User: The target is a BrnT family toxin from Pseudomonadota.

Target sequence: MKFEWDEDKSVRNARKRGLPFEFAVPMFDGPCLEVSDDRQDYGETRIKALGVVSGRVLVCVYTWRGGNRRIISLRKANRKEADEYDRTFPG

Starting binder: QREVYFLGMKFELDENGNPLQDISELIDYVKPYIEIFKKYVKYFEDEEAAKKLIEAFEEALKKQ

In silico complex, binder last:
């Protein structure tokens, strides 16, 4: 399984949030809560994934490009999202 | 005050680049990502503050 992203977007995200997209990669080695949104693009489904990196719940939006996850955005989960994650994966 | 975001967290530093918060409790959480973050330091508006934050984490790692 491989990842890809727009490096300029990753740089901007690193500068603004301290979250270069590379930080999302290990999130997918643990349990993720994923929700699909088929309305985003007629040929492309975006997936919103909640997972843990370094003890924090993050939200990664990605799409499938062949067998690769293409990362579109990465941010901290808000309180409701973190609570939902913790209810789904207690522990 | 100077500020740097790392792992989605805001770190504030004084004018000399010393973190204003105790970072020692965060060391285990940040350890896997320090080398990755270093690749992005040159893109920060306050590059010198970002470098100082990394130095502070690296120094704290040596004291473990």
């Amino acid at each position: 399984m491989k990842f890809e992203w727009d490096e300029d977007k990753s740089v901007r995200n690193a500068r603004k949030r301290g979250l270069p997209f590379e930080f999302a990669v290990p999130m997918f080695d643990g349990p993720c809560l994923e929700v699909s949104d088929d309305r985003q693009d007629y040929g492309e489904t975006r997936i919103k994934a909640l997972g843990v990196v370094s003890g924090r719940v993050l939200v990664c939006v990605y799409t499938w490009r062949g067998g690769n996850r293409r990362i579109i955005s990465l941010r901290k989960a808000n309180r409701k999202e973190a609570d939902e994650y913790d209810r789904t994966f207690p522990g | 005050q100077r500020e740097v975001y790392f792992l989605g967290m805001k770190f504030e530093l004084d004018e000399n680049g010393n973190p204003l918060q105790d970072i020692s409790e965060l060391i285990d959480y940040v350890k896997p990502y320090i080398e990755i973050f270093k690749k992005y330091v040159k893109y920060f508006e306050d590059e010198e503050a970002a470098k100082k934050l990394i130095e502070a984490f690296e120094e704290a790692l040596k004291k473990q």

Advisor: All structures and outcomes here are computed predictions, with nothing measured in a lab.

User: The first trial is K39R with E45Q in the binder. What happens?

Advisor: Binder Lys39 forms a salt bridge with target Glu22, while binder Glu45 grazes target Arg15. The pair is predicted to be deleterious. The variant cannot be placed reliably, so its contacts offer no explanation.

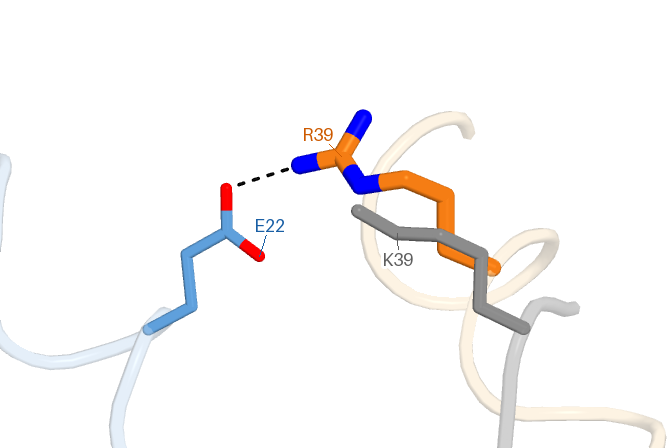
K39R beside target Glu22, with the old side chain gray, the new one orange and the target blue. Only one of the repeated predictions is pictured each time, with dashes for its possible hydrogen bonds; the text counts only contacts that most of the models share.

User: What about F37L with Y40L?

Advisor: In the binder's first helix, Phe37 rests against target Phe23, and Tyr40 against target Val11, Ala14 and Pro20. Predicted affinity falls sharply. No dependable binding arrangement emerges; perhaps leucine cannot fill the space of one or both rings.

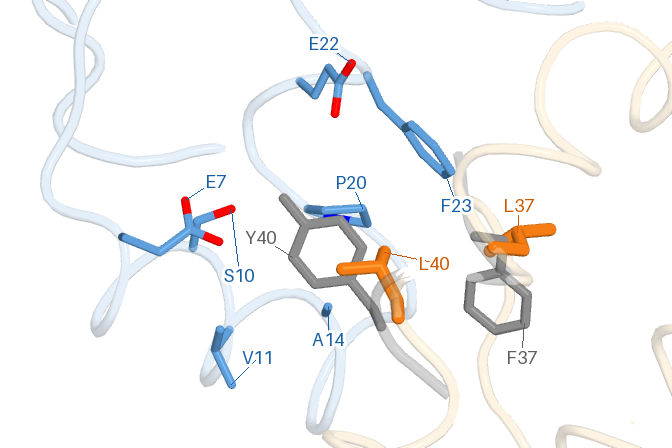
Y40L and F37L overlaid on the earlier pose, near target Val11, Ala14, Pro20 and Phe23.

User: And Y33F with I36T?

Advisor: On that same helix, Tyr33 meets target Phe23, Pro26 and Val53, and Ile36 meets target Glu22 and Phe23. Predicted affinity is much higher, making this the template for further substitutions. Both new residues keep those partners, and binder Phe37 adds target Gly18 and Pro20. The nonpolar patch may prefer a ring without a hydroxyl, or threonine may better suit its charged neighbor.

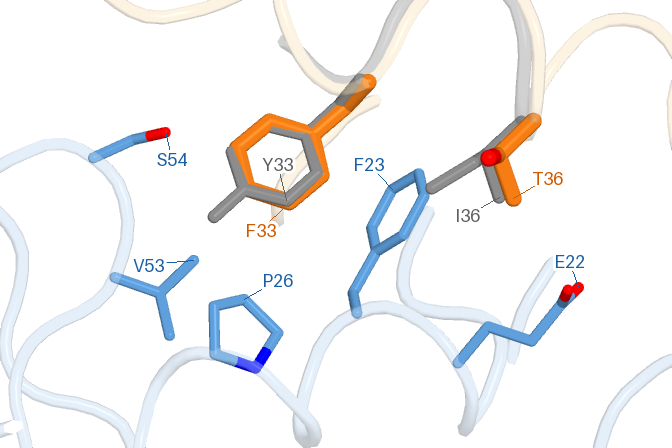
Y33F and I36T with target Glu22, Phe23, Pro26 and Val53.

User: What do F6L and L7A do?

Advisor: Binder Phe6, on the first strand, and Leu7, in the following loop, both touch target Phe23; Leu7 also shares a backbone hydrogen bond with target Gly18. The pair is predicted to be neutral, so the template stays. Both lose their packing against Phe23, but the backbone bond survives and may matter more.

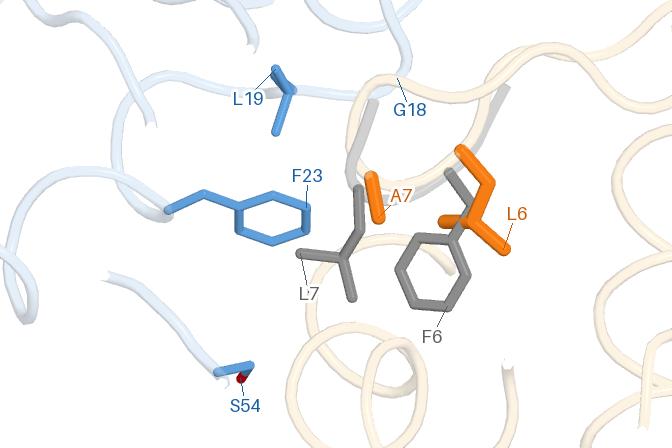
L7A and F6L near target Gly18 and Phe23.

User: How about F37M with K39N?

Advisor: Binder Phe37 contacts target Gly18, Pro20 and Phe23, and binder Lys39 pairs with target Glu22. Predicted affinity is lower. The binder sits differently, with Met37 against target Glu22, Phe23 and Pro26, and Asn39 lacking a stable partner. Losing the ring or the salt bridge could be responsible.

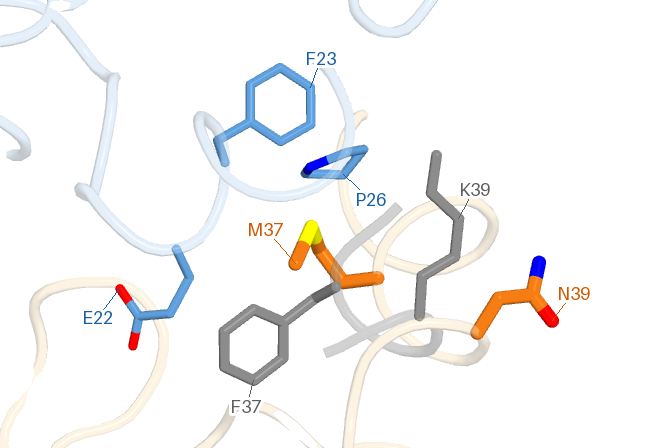
F37M and K39N near target Glu22, Phe23 and Pro26, with the old binder overlaid on the new pose.

User: What comes of Y29G with F37Y?

Advisor: Tyr29, in the binder's first helix, lies against target Ser54 and hydrogen-bonds to it through the backbone; binder Phe37 touches target Gly18, Pro20 and Phe23. Predicted affinity rises, and this becomes the template. Gly29 keeps the bond, suggesting the old side chain is dispensable. Tyr37 packs only against Phe23, and binder Tyr40 gains a possibly helpful hydrogen bond to target Glu7. Neither substitution can be credited alone.

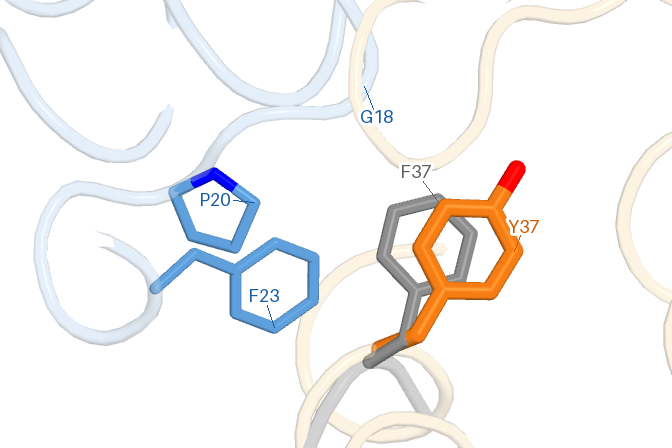
F37Y with target Gly18, Pro20 and Phe23.

User: And F6L with Y43L?

Advisor: Binder Phe6 touches target Phe23, while Tyr43, ending the binder's first helix, touches target Val11. This is predicted to be strongly deleterious. Leu6 only brushes the target; Leu43 keeps Val11 and adds a backbone hydrogen bond to target Arg15. Losses elsewhere, including binder Tyr40's bond to target Glu7, may contribute.

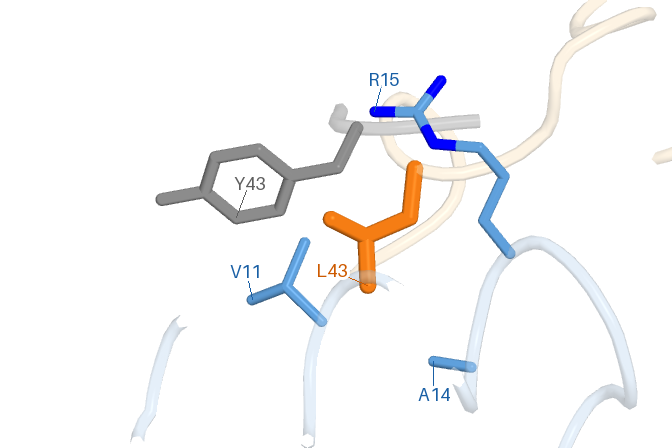
Y43L with target Val11, Ala14 and Arg15.

User: What if Y43L comes with R2K?

Advisor: Binder Tyr43 contacts target Val11, whereas Arg2, on the binder's first strand, has no lasting target contact. Predicted affinity falls. Leu43 still reaches Val11 and Lys2 stays unengaged, so the contacts leave this unexplained.

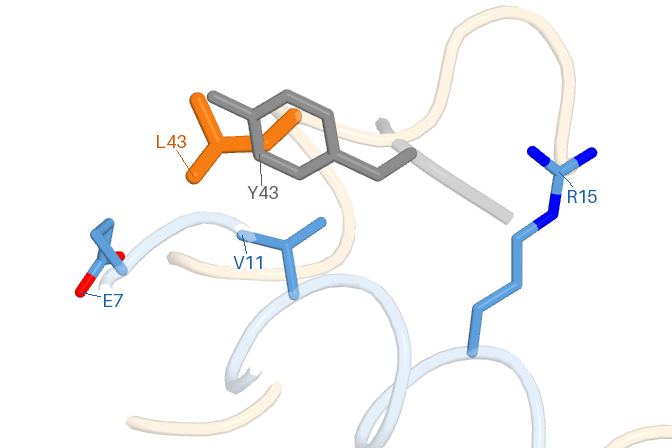
Y43L with target Glu7, Val11 and Arg15.

User: How do L7Y and G29H fare?

Advisor: Binder Leu7 touches target Phe23 and bonds to target Gly18; binder Gly29's backbone bonds to target Ser54. Predicted affinity is much lower. Both new residues add hydrogen bonds, and Tyr7 turns to target Val53 and Arg56. However, binder positions 7 and 37 both lose Phe23, suggesting the added bulk disturbs existing packing.

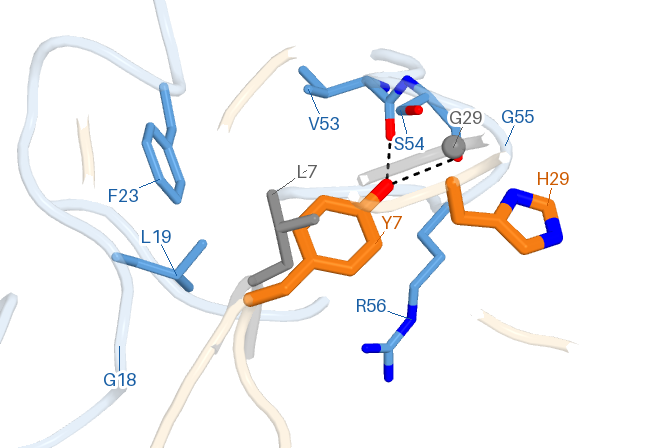
L7Y and G29H among target Gly18, Phe23, Val53, Ser54 and Arg56.

User: What about F44T with E45Y?

Advisor: In the loop between the binder's helices, Phe44 covers target Ala14 and Arg15, and Glu45 skims that arginine. The substitutions are predicted to be deleterious. Thr44 hardly reaches Arg15, and although Tyr45 now leans on it, that apparently cannot replace the lost packing.

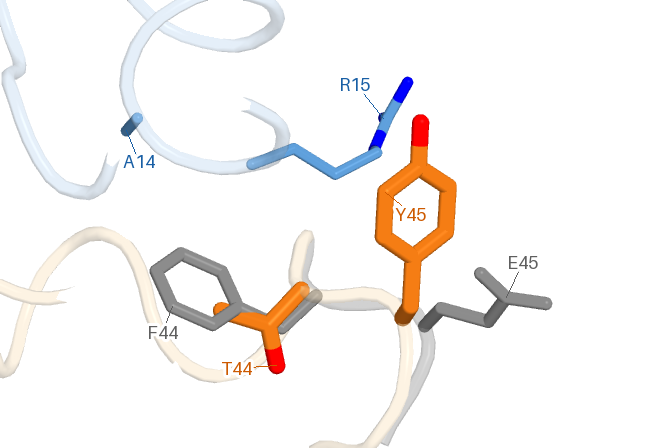
F44T and E45Y beside target Ala14 and Arg15.

User: And F6L with L61E?

Advisor: Binder Phe6 meets target Phe23; Leu61, in the binder's second helix, has no stable target partner. The pair is predicted to be beneficial and joins the template. Leu6 only grazes target Arg17, Gly18 and Phe23, and Glu61 stays off the interface, so contacts do not explain the gain. Earlier pairs containing F6L bring no benefit, which hints at L61E without isolating it.

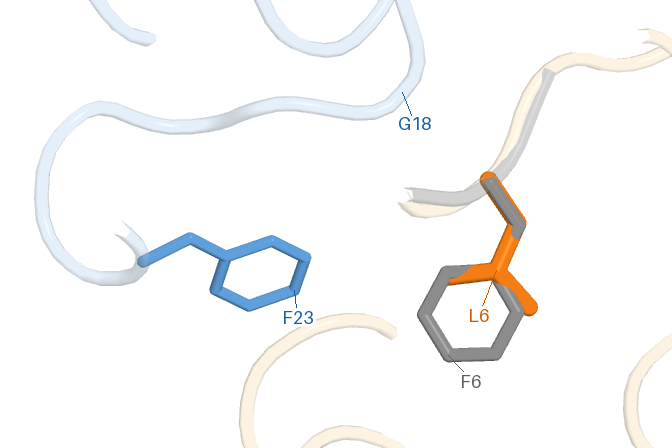
F6L near target Gly18 and Phe23.

User: What happens with M9F and F33Y?

Advisor: Met9, on the binder's second strand, lies against target Arg56, and binder Phe33 against target Phe23, Pro26 and Val53. Predicted affinity falls steeply. Phe9 keeps its partner, but Tyr33 loses Pro26, and binder Phe44 loses its packing. A hydroxyl may be unwelcome in the nonpolar patch, though M9F could contribute.

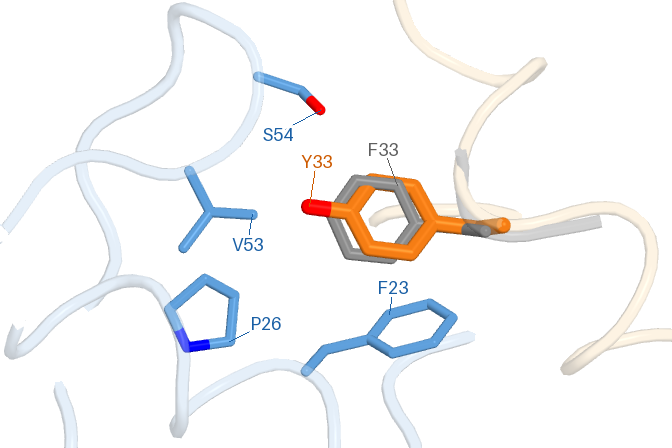
F33Y with target Phe23, Pro26 and Val53.

User: How about Y5F with L6V?

Advisor: On the binder's first strand, Tyr5 rests on target Lys16 and Arg17, and Leu6 makes only glancing contacts. Predicted affinity is lower. Phe5 keeps both partners and Val6 remains peripheral. The cost may be indirect, as binder Phe33 loses target Pro26 and binder Phe44 loses target Arg15.

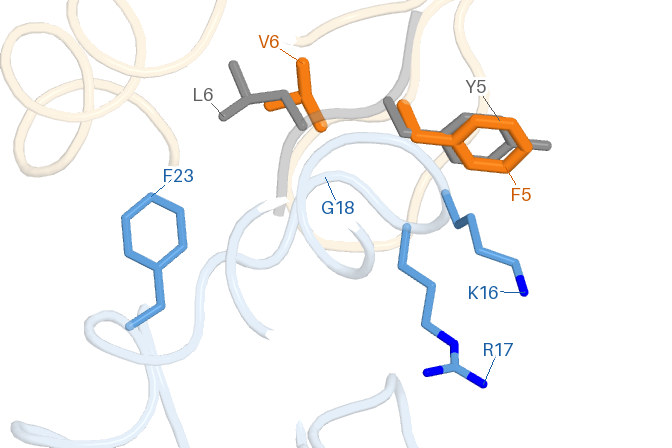
Y5F and L6V near target Lys16, Arg17, Gly18 and Phe23.

User: And Y43L with E47A?

Advisor: Binder Tyr43 touches target Val11, and its backbone now bonds to target Arg15; Glu47, in the binder's second helix, makes no persistent contact. The prediction is strongly deleterious. With no reliable placement to inspect, the cause is uncertain, though Y43L is a recurring suspect.

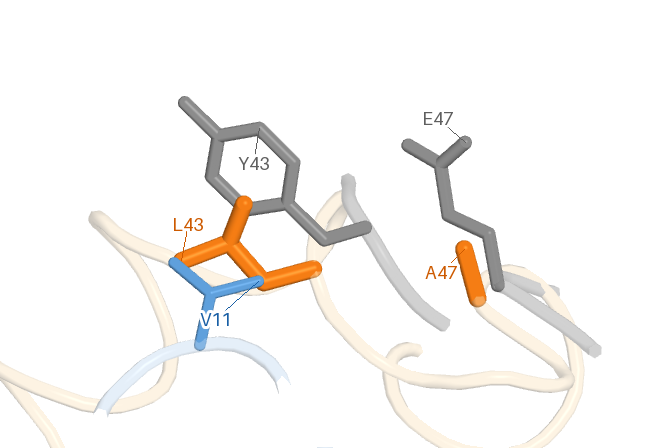
Y43L and E47A overlaid on the earlier pose, with target Val11.

User: What do L6W and L7W do?

Advisor: Binder Leu6 skims the target, while Leu7 bonds to target Gly18 and touches target Phe23. Predicted affinity is far lower. Trp6 stays marginal, and Trp7 adds target Leu19, Ser54 and Arg56. Yet binder Phe33 loses target Pro26 and binder Tyr40 loses target Glu22, so a bulkier loop may unsettle the helix.

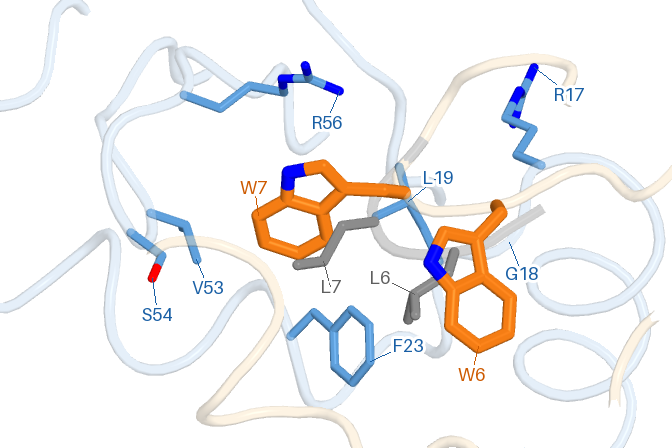
L7W and L6W among target Gly18, Leu19, Phe23, Ser54 and Arg56.

User: What about R2K with E47A?

Advisor: Neither binder residue consistently touches the target. The pair is predicted to be deleterious. The replacements also stay clear, but binder Phe33, Tyr40 and Phe44 each lose some packing, suggesting an indirect effect. This also cautions against blaming Y43L alone when it accompanies either substitution.

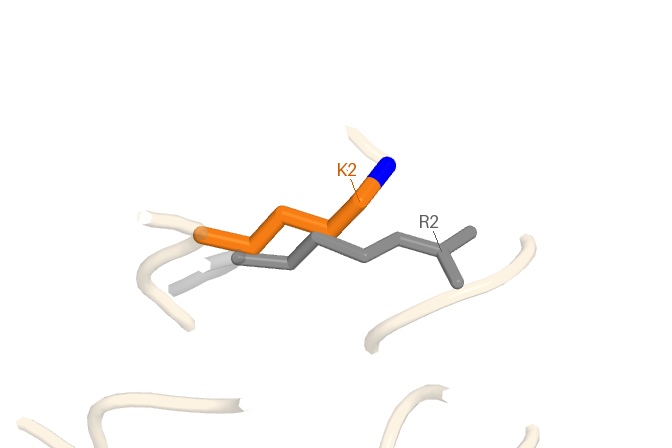
R2K, with no target residue close enough to draw.

User: How does R2K with Y43L fare on the current template?

Advisor: Binder Arg2 is unengaged, and Tyr43 contacts target Val11 and Arg15. Predicted affinity falls markedly. Leu43 retains both contacts, but target Glu22 loses its packing with binder Thr36 and its salt bridge with binder Lys39, possibly reflecting a shift along the helix.

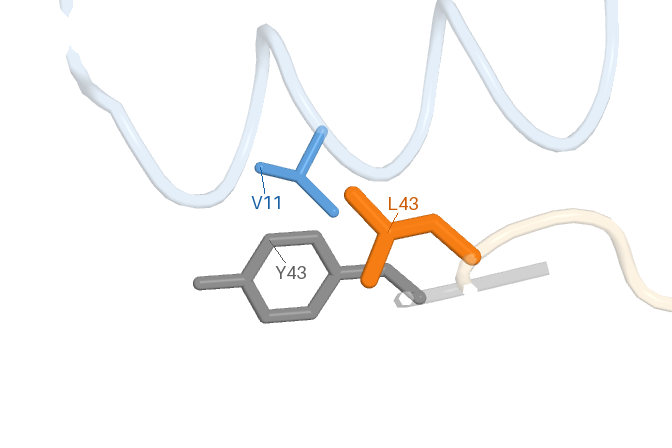
Y43L beside target Val11.

User: And L6V with Y40F?

Advisor: Binder Leu6 touches only lightly. Binder Tyr40 hydrogen-bonds to target Glu7 and Glu22 and nestles against target Val11, Ala14, Pro20 and Glu22. Predicted affinity is much lower. Val6 stays peripheral, while Phe40 keeps the nonpolar partners but loses both glutamates. The missing hydroxyl is a likely cause, although L6V may share the blame.

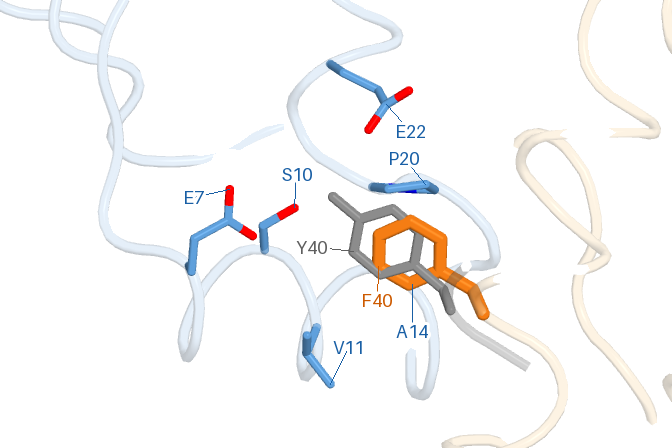
Y40F with target Glu7, Val11, Ala14, Pro20 and Glu22.

User: What about L6T with Y40N?

Advisor: Binder Leu6 again sits at the margin, and Tyr40 spans those target glutamates and nonpolar residues. These substitutions are predicted to be highly deleterious. No trustworthy pose results; asparagine can hydrogen-bond but is probably too short and polar to replace tyrosine here.

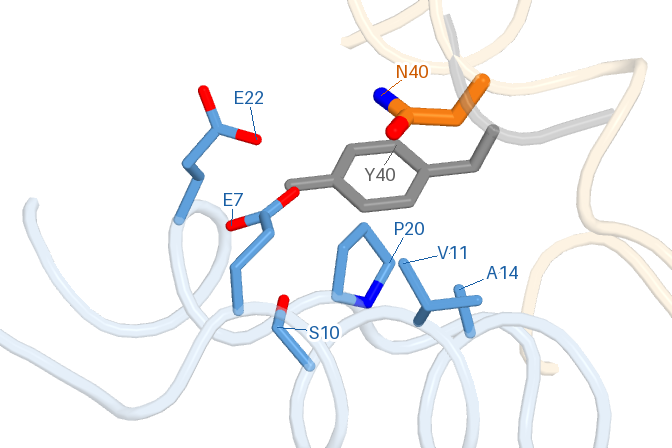
Y40N overlaid on the earlier pose, near target Glu7, Val11, Ala14, Pro20 and Glu22.

User: Which design is best overall, and what does this target want?

Advisor: The best carries F6L, Y29G, Y33F, I36T, F37Y and L61E, with a confidently modelled interface and much higher predicted affinity than the start.

Its sequence: QREVYLLGMKFELDENGNPLQDISELIDGVKPFIETYKKYVKYFEDEEAAKKLIEAFEEAEKKQ

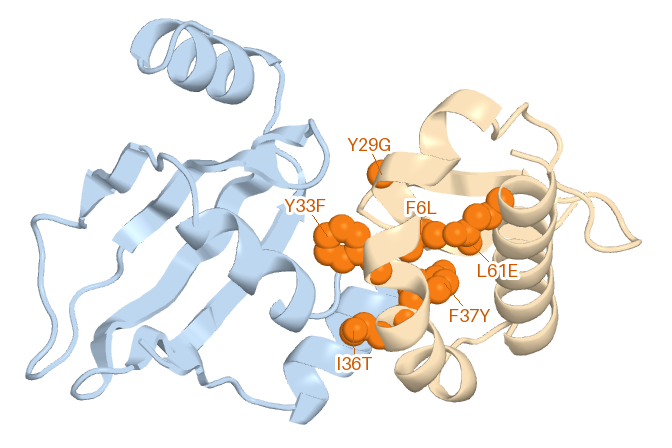
The final complex, with the target pale blue, the binder pale orange and side chains changed from the start as orange spheres.

The predictions favor an aromatic face on the binder's first helix, though paired substitutions make each preference an inference. Binder Phe33 suits the nonpolar patch of target Phe23, Pro26 and Val53, supported by binder Thr36 and Tyr37. Binder Tyr40 offers a ring to target Val11, Ala14 and Pro20 and a hydroxyl to target Glu7 and Glu22. Binder Lys39 supplies a positive charge for Glu22, while binder Tyr43 and Phe44 cover target Val11, Ala14 and Arg15.

Binder Leu7, Gly8 and Gly29 use their backbones to bond to target Gly18, Arg17 and Ser54, respectively, and appear to need no extra bulk. The predictions disfavor large aromatics at binder position 7, tyrosine at 33, losing the hydroxyl at 40, and removing the rings at 37, 40, 43 or 44. They favor preserving the helix's packing over adding contacts at its expense.